Nanobody variants against a Pedobacter DUF1735 protein

Target, a DUF1735 domain-containing protein from Pedobacter: MRLLQLKKNLFTKIAFMFLVAALTSSCSKDKNNVDDPRAGYPKTVTIEYKVTALSAGLTKLDIRYTNETGADTDLTDQALPFTKTVRKSVAYAESAVVSINSMLPGSAKLEIYVDGKPVASSSPSSQQYLSGIAQYAFH

Starting nanobody: QVQLAESGGGLVQPGGSLRLSCSASGGISGILRMGWYRQAPGKQRELVASIAFDGSGNTNYADSVKGRFTISRDNVEKRVYLEMNNLKPEDTAVYYCNAYDRFNNYWGQGTQVTVSS

Predicted structure:
Amino acid sequence: MRLLQLKKNLFTKIAFMFLVAALTSSCSKDKNNVDDPRAGYPKTVTIEYKVTALSAGLTKLDIRYTNETGADTDLTDQALPFTKTVRKSVAYAESAVVSINSMLPGSAKLEIYVDGKPVASSSPSSQQYLSGIAQYAFH
Amino acid sequence: QVQLAESGGGLVQPGGSLRLSCSASGGISGILRMGWYRQAPGKQRELVASIAFDGSGNTNYADSVKGRFTISRDNVEKRVYLEMNNLKPEDTAVYYCNAYDRFNNYWGQGTQVTVSS
């Protein structure tokens, strides 16, 4: 509720700042420097998913990841550390997702790399049933 | 929403056998794994056995039940079974069916197993 009201007020202030900047920029290089976010898509990338244990005794997990076709691949009882590389063509706003599940407690780190650069991570922890997700939307 | 119903608990003598059944219904296509937990009075709930609901059918067992208990599944009926042989008084507990999909864990209401002379 209050966070949504703060976002609304922030949008109003941002709109005012852009209006003022537009009025004061005779050469308008701020306007002319905005890149098209869809530029370069679709493109072929290398996506790497990594899952590593952060707690003692966590040796395997159930893992789901976005595969080469854009569908999910489900893996059970996968030994950690887990690494999977996928090379595919991606559209603007397409998502890459990795998730984990377990019937046991523990902590793990999930990472997504695109062309060698880290783009998403999470470090879920549970005292009962470890689960977690990391995802990245291409932009 | 997935719903789980257990059956097959009861009273049995040491060395006896029981077979627990758990049926899943509602929204079950995304279930990745099903299994059994148990909780004895004054104890923490513990995993007993689990089985993957993919092509592998991989199973896991607590050390205390290996060689005595067998978990199995029926993909057509969306059921999981626990065959409990050579039962001991320490196996006395409420047994809970559990399942998960990518986002949620689901629990049954439990079935009592009592191993006593």

The site on the target combined strand residues (Asp62 to Arg64, Asp74, Ser99 to Asn101) with loop residues (Lys60, Thr76, Asp77, Ser102 to Leu104, Gln128, Tyr129). The nanobody's CDR1 and CDR2 faced the aspartates and Thr76, CDR3 reached from Arg64 to Met103, and the framework covered Met103, Leu104 and Tyr129.

All structures were modeled, so every effect on binding is a prediction rather than a measurement. Numbering is sequential along each chain and follows no antibody scheme. Each variant was made from the template, meaning the best design up to that point.

1. The first variant combined G35D, R102Y and N105T. Binder Arg102 had formed a salt bridge with target Asp72, hydrogen-bonded to Ser99 and rested against Arg64, while Gly35 and Asn105 only grazed target Met103 and Tyr129. Predicted binding was greatly reduced, and no reliable pose emerged. Asp35 may have put a charge against the methionine, though its effect was not isolated.

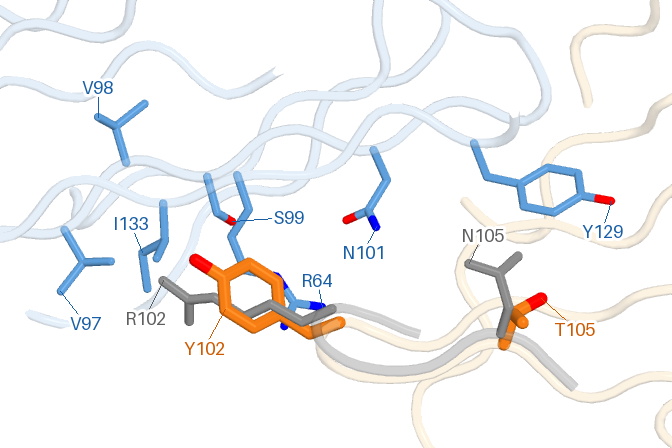
R102Y and N105T overlaid on the template pose, with old side chains gray, new ones orange and target residues, including Arg64, Ser99 and Tyr129, blue. Throughout, dashed lines are the polar contacts of just the one model drawn; some don't hold up in repeat predictions, and the text doesn't count them.

2. N98V, R102Q and F103I all fell in CDR3, where Asn98 had leaned on target Met103, Arg102 on target Arg64, and Phe103 faintly on target Ile133. This variant ranked higher and became the template. Val98 kept the methionine contact, and Gln102 stayed against target Arg64, which Ile103 just reached. Binder Tyr37 and Asn105 gained hydrogen bonds to the target's Gln128 backbone and Tyr129, respectively. Relief of repulsion between the arginines may have outweighed the lost salt bridge.

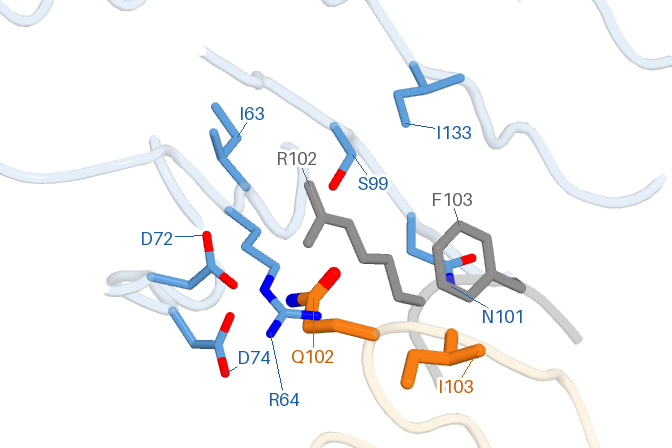
R102Q and F103I near target Arg64, Asp72, Ser99 and Ile133.

3. L32E and Q102P replaced a leucine lying on target Asp74 and a glutamine lying on target Arg64. The pair underperformed badly in silico and could not be placed with confidence. A glutamate would probably be repelled by the nearby aspartates, and proline could have distorted CDR3.

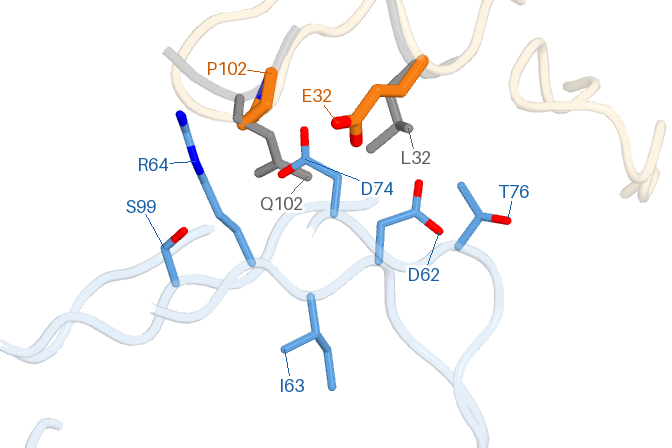
Q102P and L32E on the template pose, with target Asp62, Arg64 and Asp74.

4. Next came G35E, S56R, V98I and Y100H. Binder Tyr100 had hydrogen-bonded to target Asp62 and lain along Asn101 to Met103. Val98 and, marginally, Gly35 met that methionine, while Ser56 skimmed target Thr76 and Asp77. The variant ranked far lower, with no dependable pose. Histidine may have been too short to replace tyrosine, and position 35 had again received an acid.

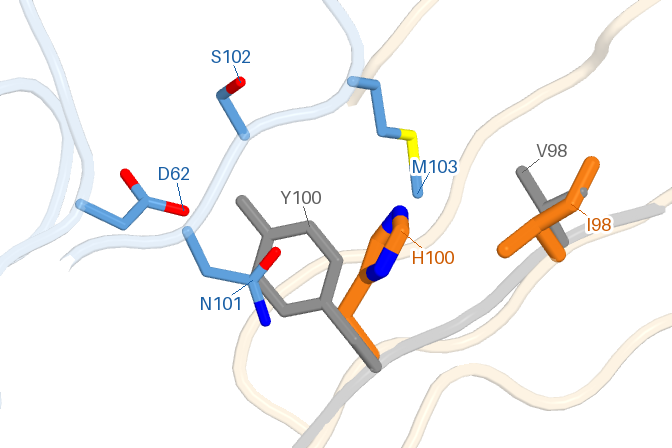
Y100H and V98I on the template pose, beside target Asp62 and Met103.

5. L32T, S56A, N58Y and Y100F were made together. Leu32 had touched target Asp74 and Ser56 was peripheral, whereas Asn58 and Tyr100 hydrogen-bonded to target Asp77 and Asp62, respectively. Predicted binding was sharply reduced and the pose uncertain. Phenylalanine lacks the hydroxyl that suits a carboxylate, which is one plausible cause among several.

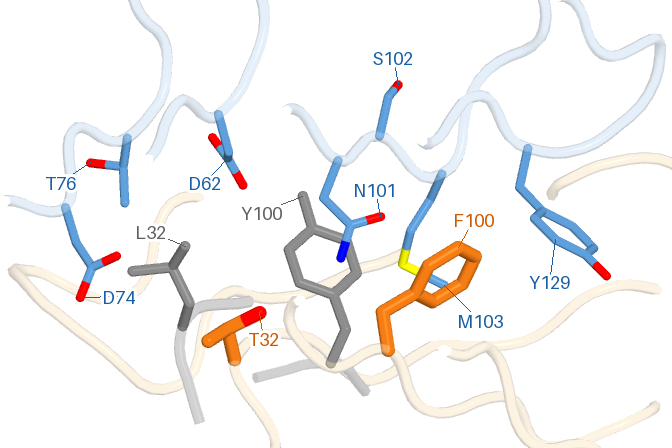
Y100F and L32T with target Asp62, Asp74 and Met103.

6. L32F, D101Y and I103L altered the leucine on target Asp74, along with binder Asp101 and Ile103, which scarcely reached target Asn101 and Arg64. The result ranked far below the template and gave no trustworthy complex. The old contacts explain little here, although the added rings might have been hard to accommodate.

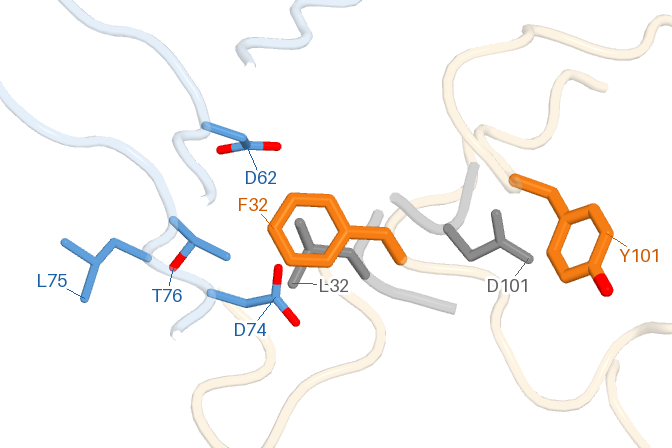
L32F and D101Y with target Asp62, Asp74 and Thr76.

7. This variant carried R33Y, G35L, N58H and V98L. Binder Arg33 had made salt bridges to target Asp62 and Asp77 and lain against Met103. Asn58 also bonded to that Asp77, and Val98 and Gly35 bordered the methionine. The design underperformed heavily in silico, leaving its contacts unresolved. Loss of the positive charge between the aspartates was a likely contributor.

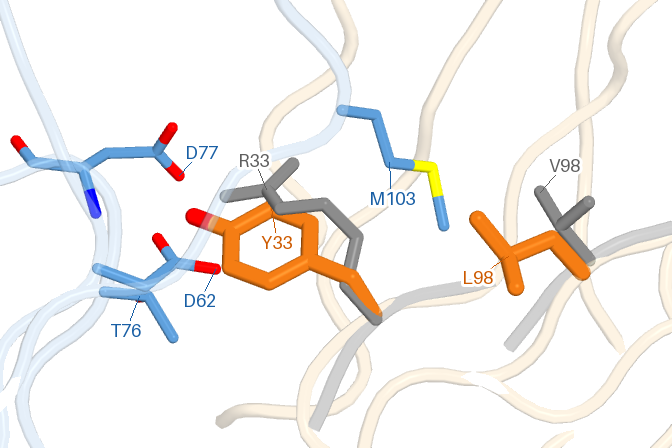
R33Y and V98L on the template pose, near target Asp62, Asp77 and Met103.

8. R33D reversed that arginine's charge, and N105S shortened a residue that hydrogen-bonded to target Asn101 and Tyr129. Predicted binding was much reduced, without a credible pose. An acid between target Asp62 and Asp77 would be expected to turn attraction into repulsion.

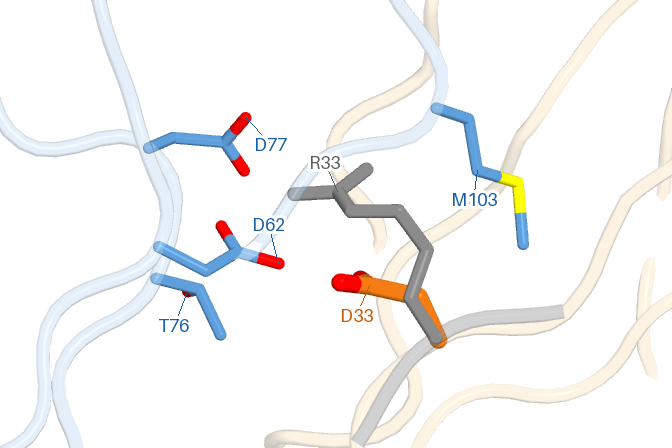
R33D on the template pose, with target Asp62, Thr76 and Asp77.

9. A52F, V98A and Y100W changed side-chain sizes where Ala52 met target Thr76, Val98 met target Met103, and Tyr100 bonded to target Asp62. The variant ranked far lower, and its placement was unreliable. The larger rings may have crowded the interface, and tryptophan could not supply tyrosine's hydroxyl.

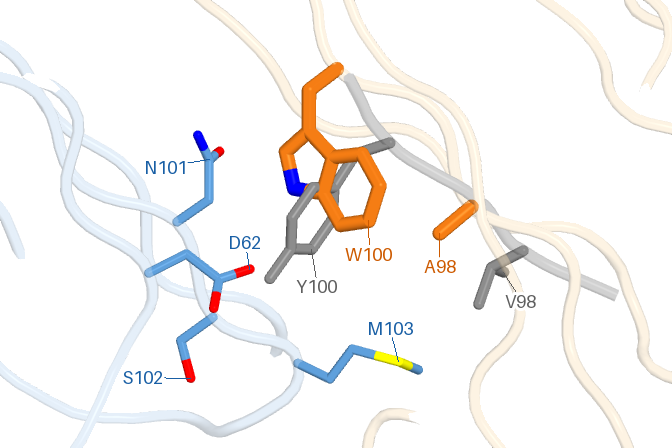
Y100W and V98A beside target Asp62, Asn101 and Met103.

10. Q102W and N105R replaced the glutamine on target Arg64 and the asparagine bonded to target Asn101 and Tyr129. Predicted binding was greatly improved, and both were carried forward. Trp102 spread across target Asp62, Ile63, Arg64, Asp74 and Ser99 to Asn101, hydrogen-bonding to Asp74. Arg105 still bonded to target Asn101 and lay on Tyr129, and now also bonded to the target's Ser102 backbone. The broad, uncharged indole probably suited the strand surface, while arginine offered longer reach, but their contributions were not separated.

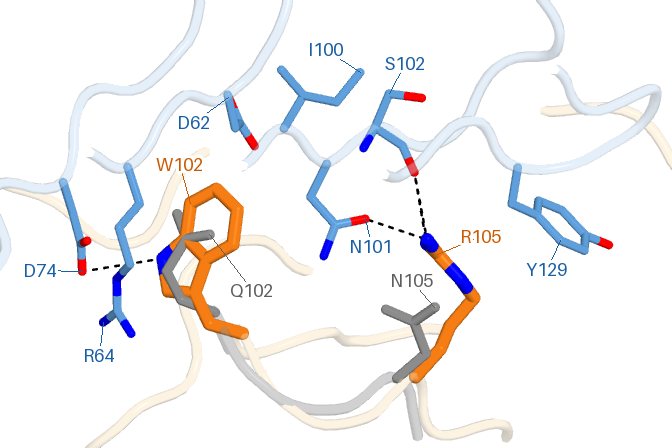
Q102W and N105R among target Arg64, Asp74, Asn101, Ser102 and Tyr129.

11. R33V, N58E, Y100P and D101P followed. Arg33 and Tyr100 had both engaged target Asp62, Asn58 now only brushed target Asp77, and the backbone of binder Asp101 bonded to target Asn101. The variant fell far down the ranking, with no convincing pose. Consecutive prolines could have reshaped CDR3, while the other substitutions made the binder more negative opposite an acidic patch.

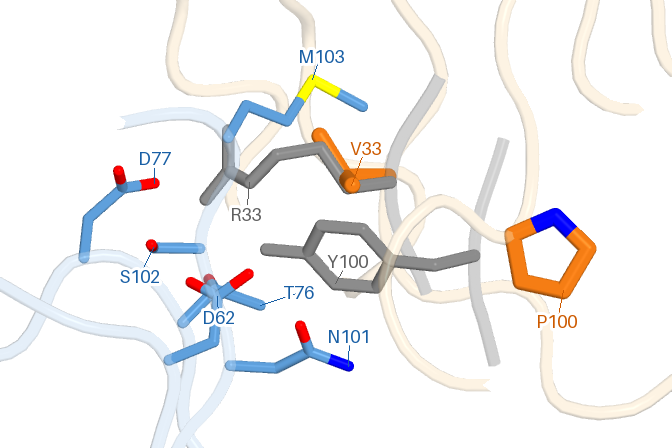
Y100P and R33V on the template pose, with target Asp62, Asp77 and Met103.

12. In CDR1, L32Q and R33Y exchanged the leucine, now against target Asp62 and Thr76, and the salt-bridging arginine. In silico the pair strongly underperformed, and no pose was secure. Neither neutral side chain could restore the ionic pairing, which probably mattered.

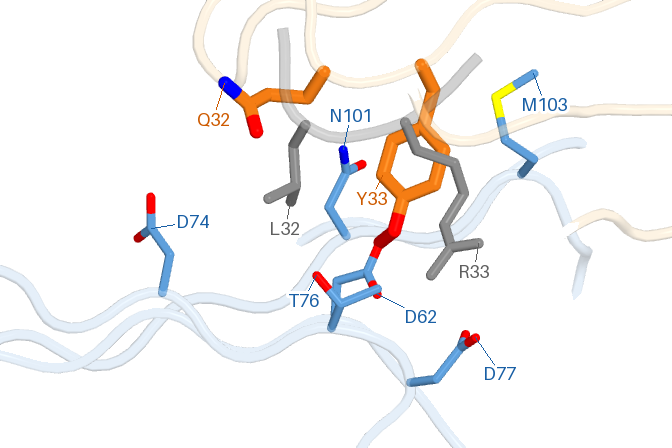
R33Y and L32Q near target Asp62, Thr76 and Asp77.

13. L32V, S56K, N58T and V98N were then combined. Leu32 had rested on target Asp62 and Thr76, and Val98 on target Met103, while Ser56 and Asn58 lightly touched target Thr76 and Asp77. This variant outperformed the template in silico and replaced it. Val32 kept contact with target Asp62, Thr58 settled on target Asp77, and the restored Asn98 met the methionine. Lys56 had no stable partner, and Trp102 lost its hydrogen bond to target Asp74. These contacts do not clearly explain the gain, though lysine's charge may have complemented the acidic site from a distance.

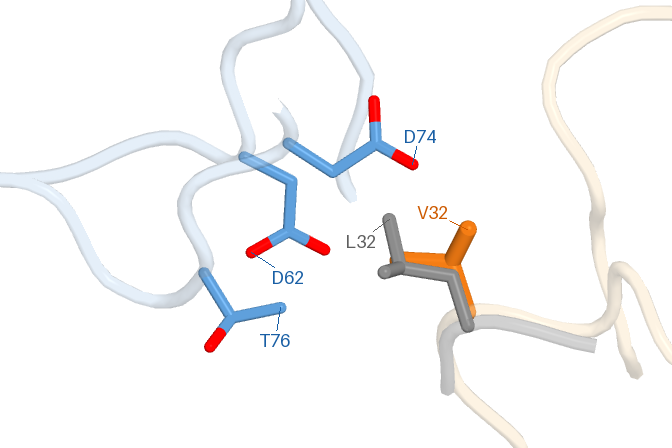
L32V beside target Asp62, Asp74 and Thr76.

14. R33Y was paired with D54N. Arg33 still bridged the target aspartates, and binder Asp54 hydrogen-bonded to target Thr76 close to the similarly charged Asp77. Predicted binding was severely reduced, with no reliable complex. Any benefit from neutralizing Asp54 was presumably small beside the loss of the arginine.

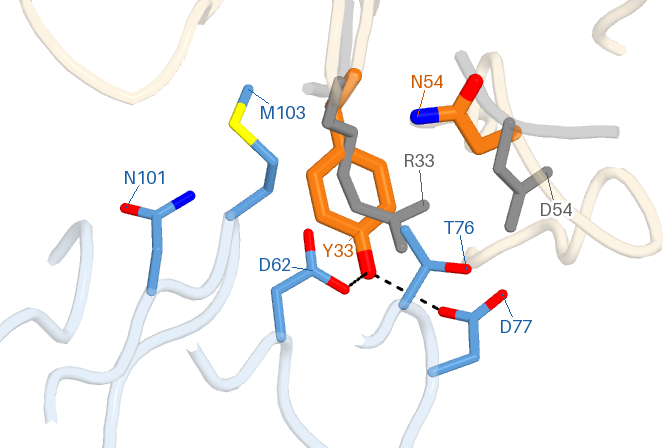
R33Y and D54N with target Asp62, Thr76 and Asp77.

15. V32I and T58S conservatively changed residues on target Asp62 and Asp77, while Y100D and R105Y replaced hydrogen-bonding partners of the target's Ser102 backbone. The variant ranked much lower and lacked a well-defined pose. Asp100 was a likely liability, since it removed the ring and brought an acid toward target Asp62.

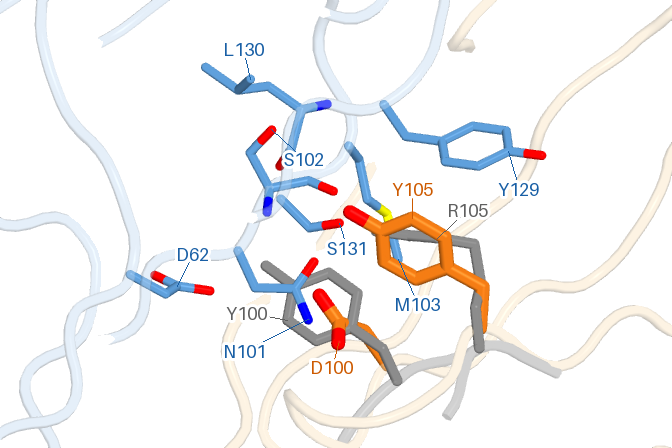
R105Y and Y100D on the template pose, near target Asp62, Ser102 and Tyr129.

16. A52T, N98S, Y100K and R105E changed residues contacting target Thr76, Met103, Asp62 and Asn101, respectively. Predicted binding was greatly reduced, although a pose was retained. Thr52 stayed on target Thr76, but Ser98 hardly reached the methionine. Lys100 bonded to target Asn101 and touched Met103, giving up Asp62 and Ser102, and Glu105 kept only its contact with target Tyr129. Binder Val32, Asp54 and Trp102 also lost some packing, suggesting that the interface loosened as the CDR3 hydrogen bonds were disrupted.

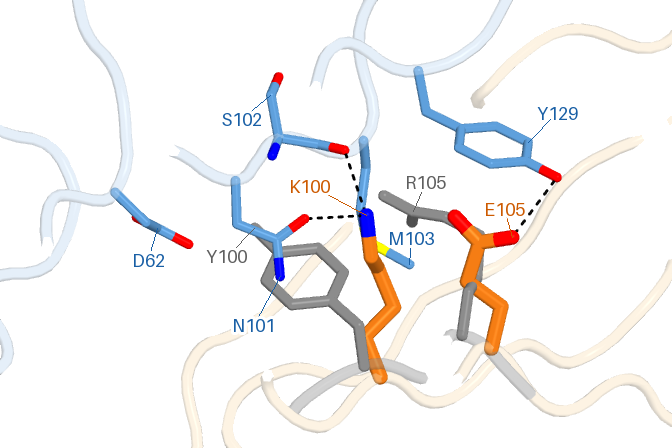
Y100K and R105E with target Asp62, Asn101, Met103 and Tyr129.

17. Y100K and W102Y replaced the tyrosine bonded to target Asp62 and the tryptophan spanning the target's strands. The variant underperformed by a wide margin in silico, and its contacts could not be assigned. Lysine probably could not reproduce the ring's packing, and Tyr102 offered less surface than the indole.

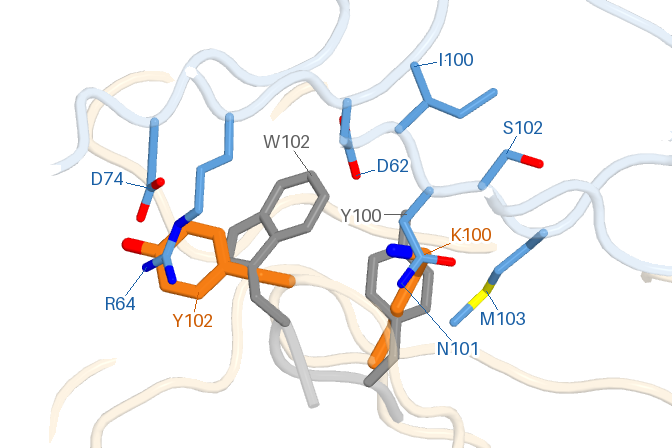
W102Y and Y100K on the template pose, with target Asp62, Arg64 and Asn101.

18. V32N, D54Y and R105F altered the valine on target Asp62, the aspartate bonded to target Thr76, and the arginine bonded to target Asn101 and Ser102. This design ranked far lower, with no dependable pose. Phenylalanine might still have lain against target Tyr129, but its side chain could not replace arginine's hydrogen bonds.

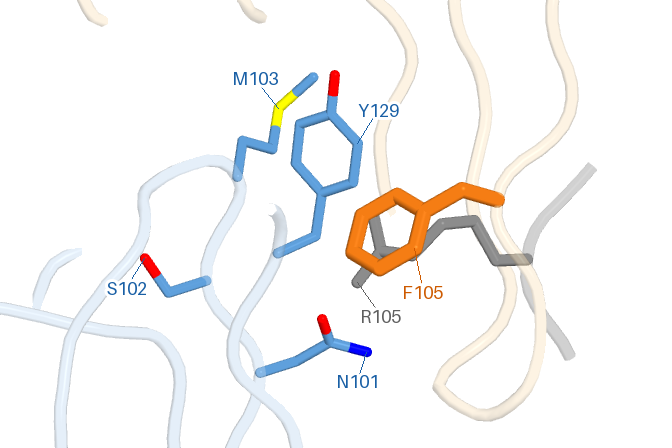
R105F beside target Asn101, Ser102 and Tyr129.

The best design was variant 13, which ranked far higher than the starting nanobody. It carried L32V, S56K, N58T, R102W, F103I and N105R, with position 98 back at asparagine.

Final nanobody: QVQLAESGGGLVQPGGSLRLSCSASGGISGIVRMGWYRQAPGKQRELVASIAFDGKGTTNYADSVKGRFTISRDNVEKRVYLEMNNLKPEDTAVYYCNAYDWINRYWGQGTQVTVSS

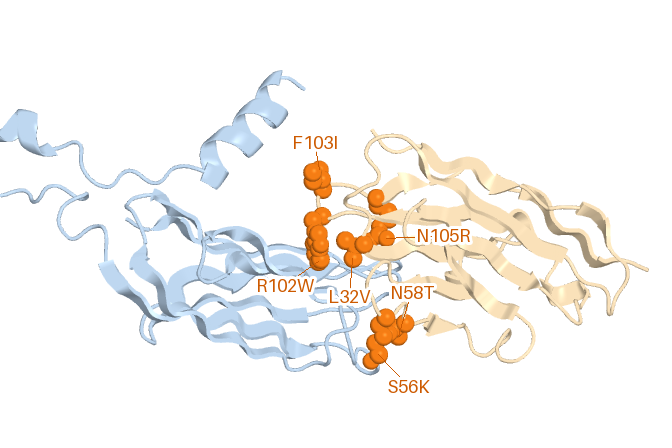
The final complex, with the target pale blue, the binder pale orange and side chains that differ from the start as orange spheres.

Against this target, the predictions favor a binder that meets the aspartates with positive charge and hydrogen-bond donors, and covers the adjacent strands with a broad aromatic group. Arginine suits position 33, where it pairs with target Asp62 and Asp77. Tyrosine suits position 100, offering a hydroxyl to target Asp62 and a ring to Asn101 through Met103. Every variant that replaced either ranked far lower, although always with other substitutions present. The largest predicted gain came from tryptophan at 102 over the strands, together with arginine at 105 reaching target Asn101, Ser102 and Tyr129.

Around this core, the models favor compact side chains at binder positions 32, 52 and 58, and accept asparagine or valine at 98. Binder Asp54 supplies a hydrogen bond to target Thr76. The framework's Tyr37, Leu47 and Trp107, which were never varied, cover target Met103, Leu104 and Tyr129. As far as combined substitutions can show, the predictions argue against new acidic residues facing the target's aspartates or Met103, larger residues in place of binder Gly35, and prolines in CDR3.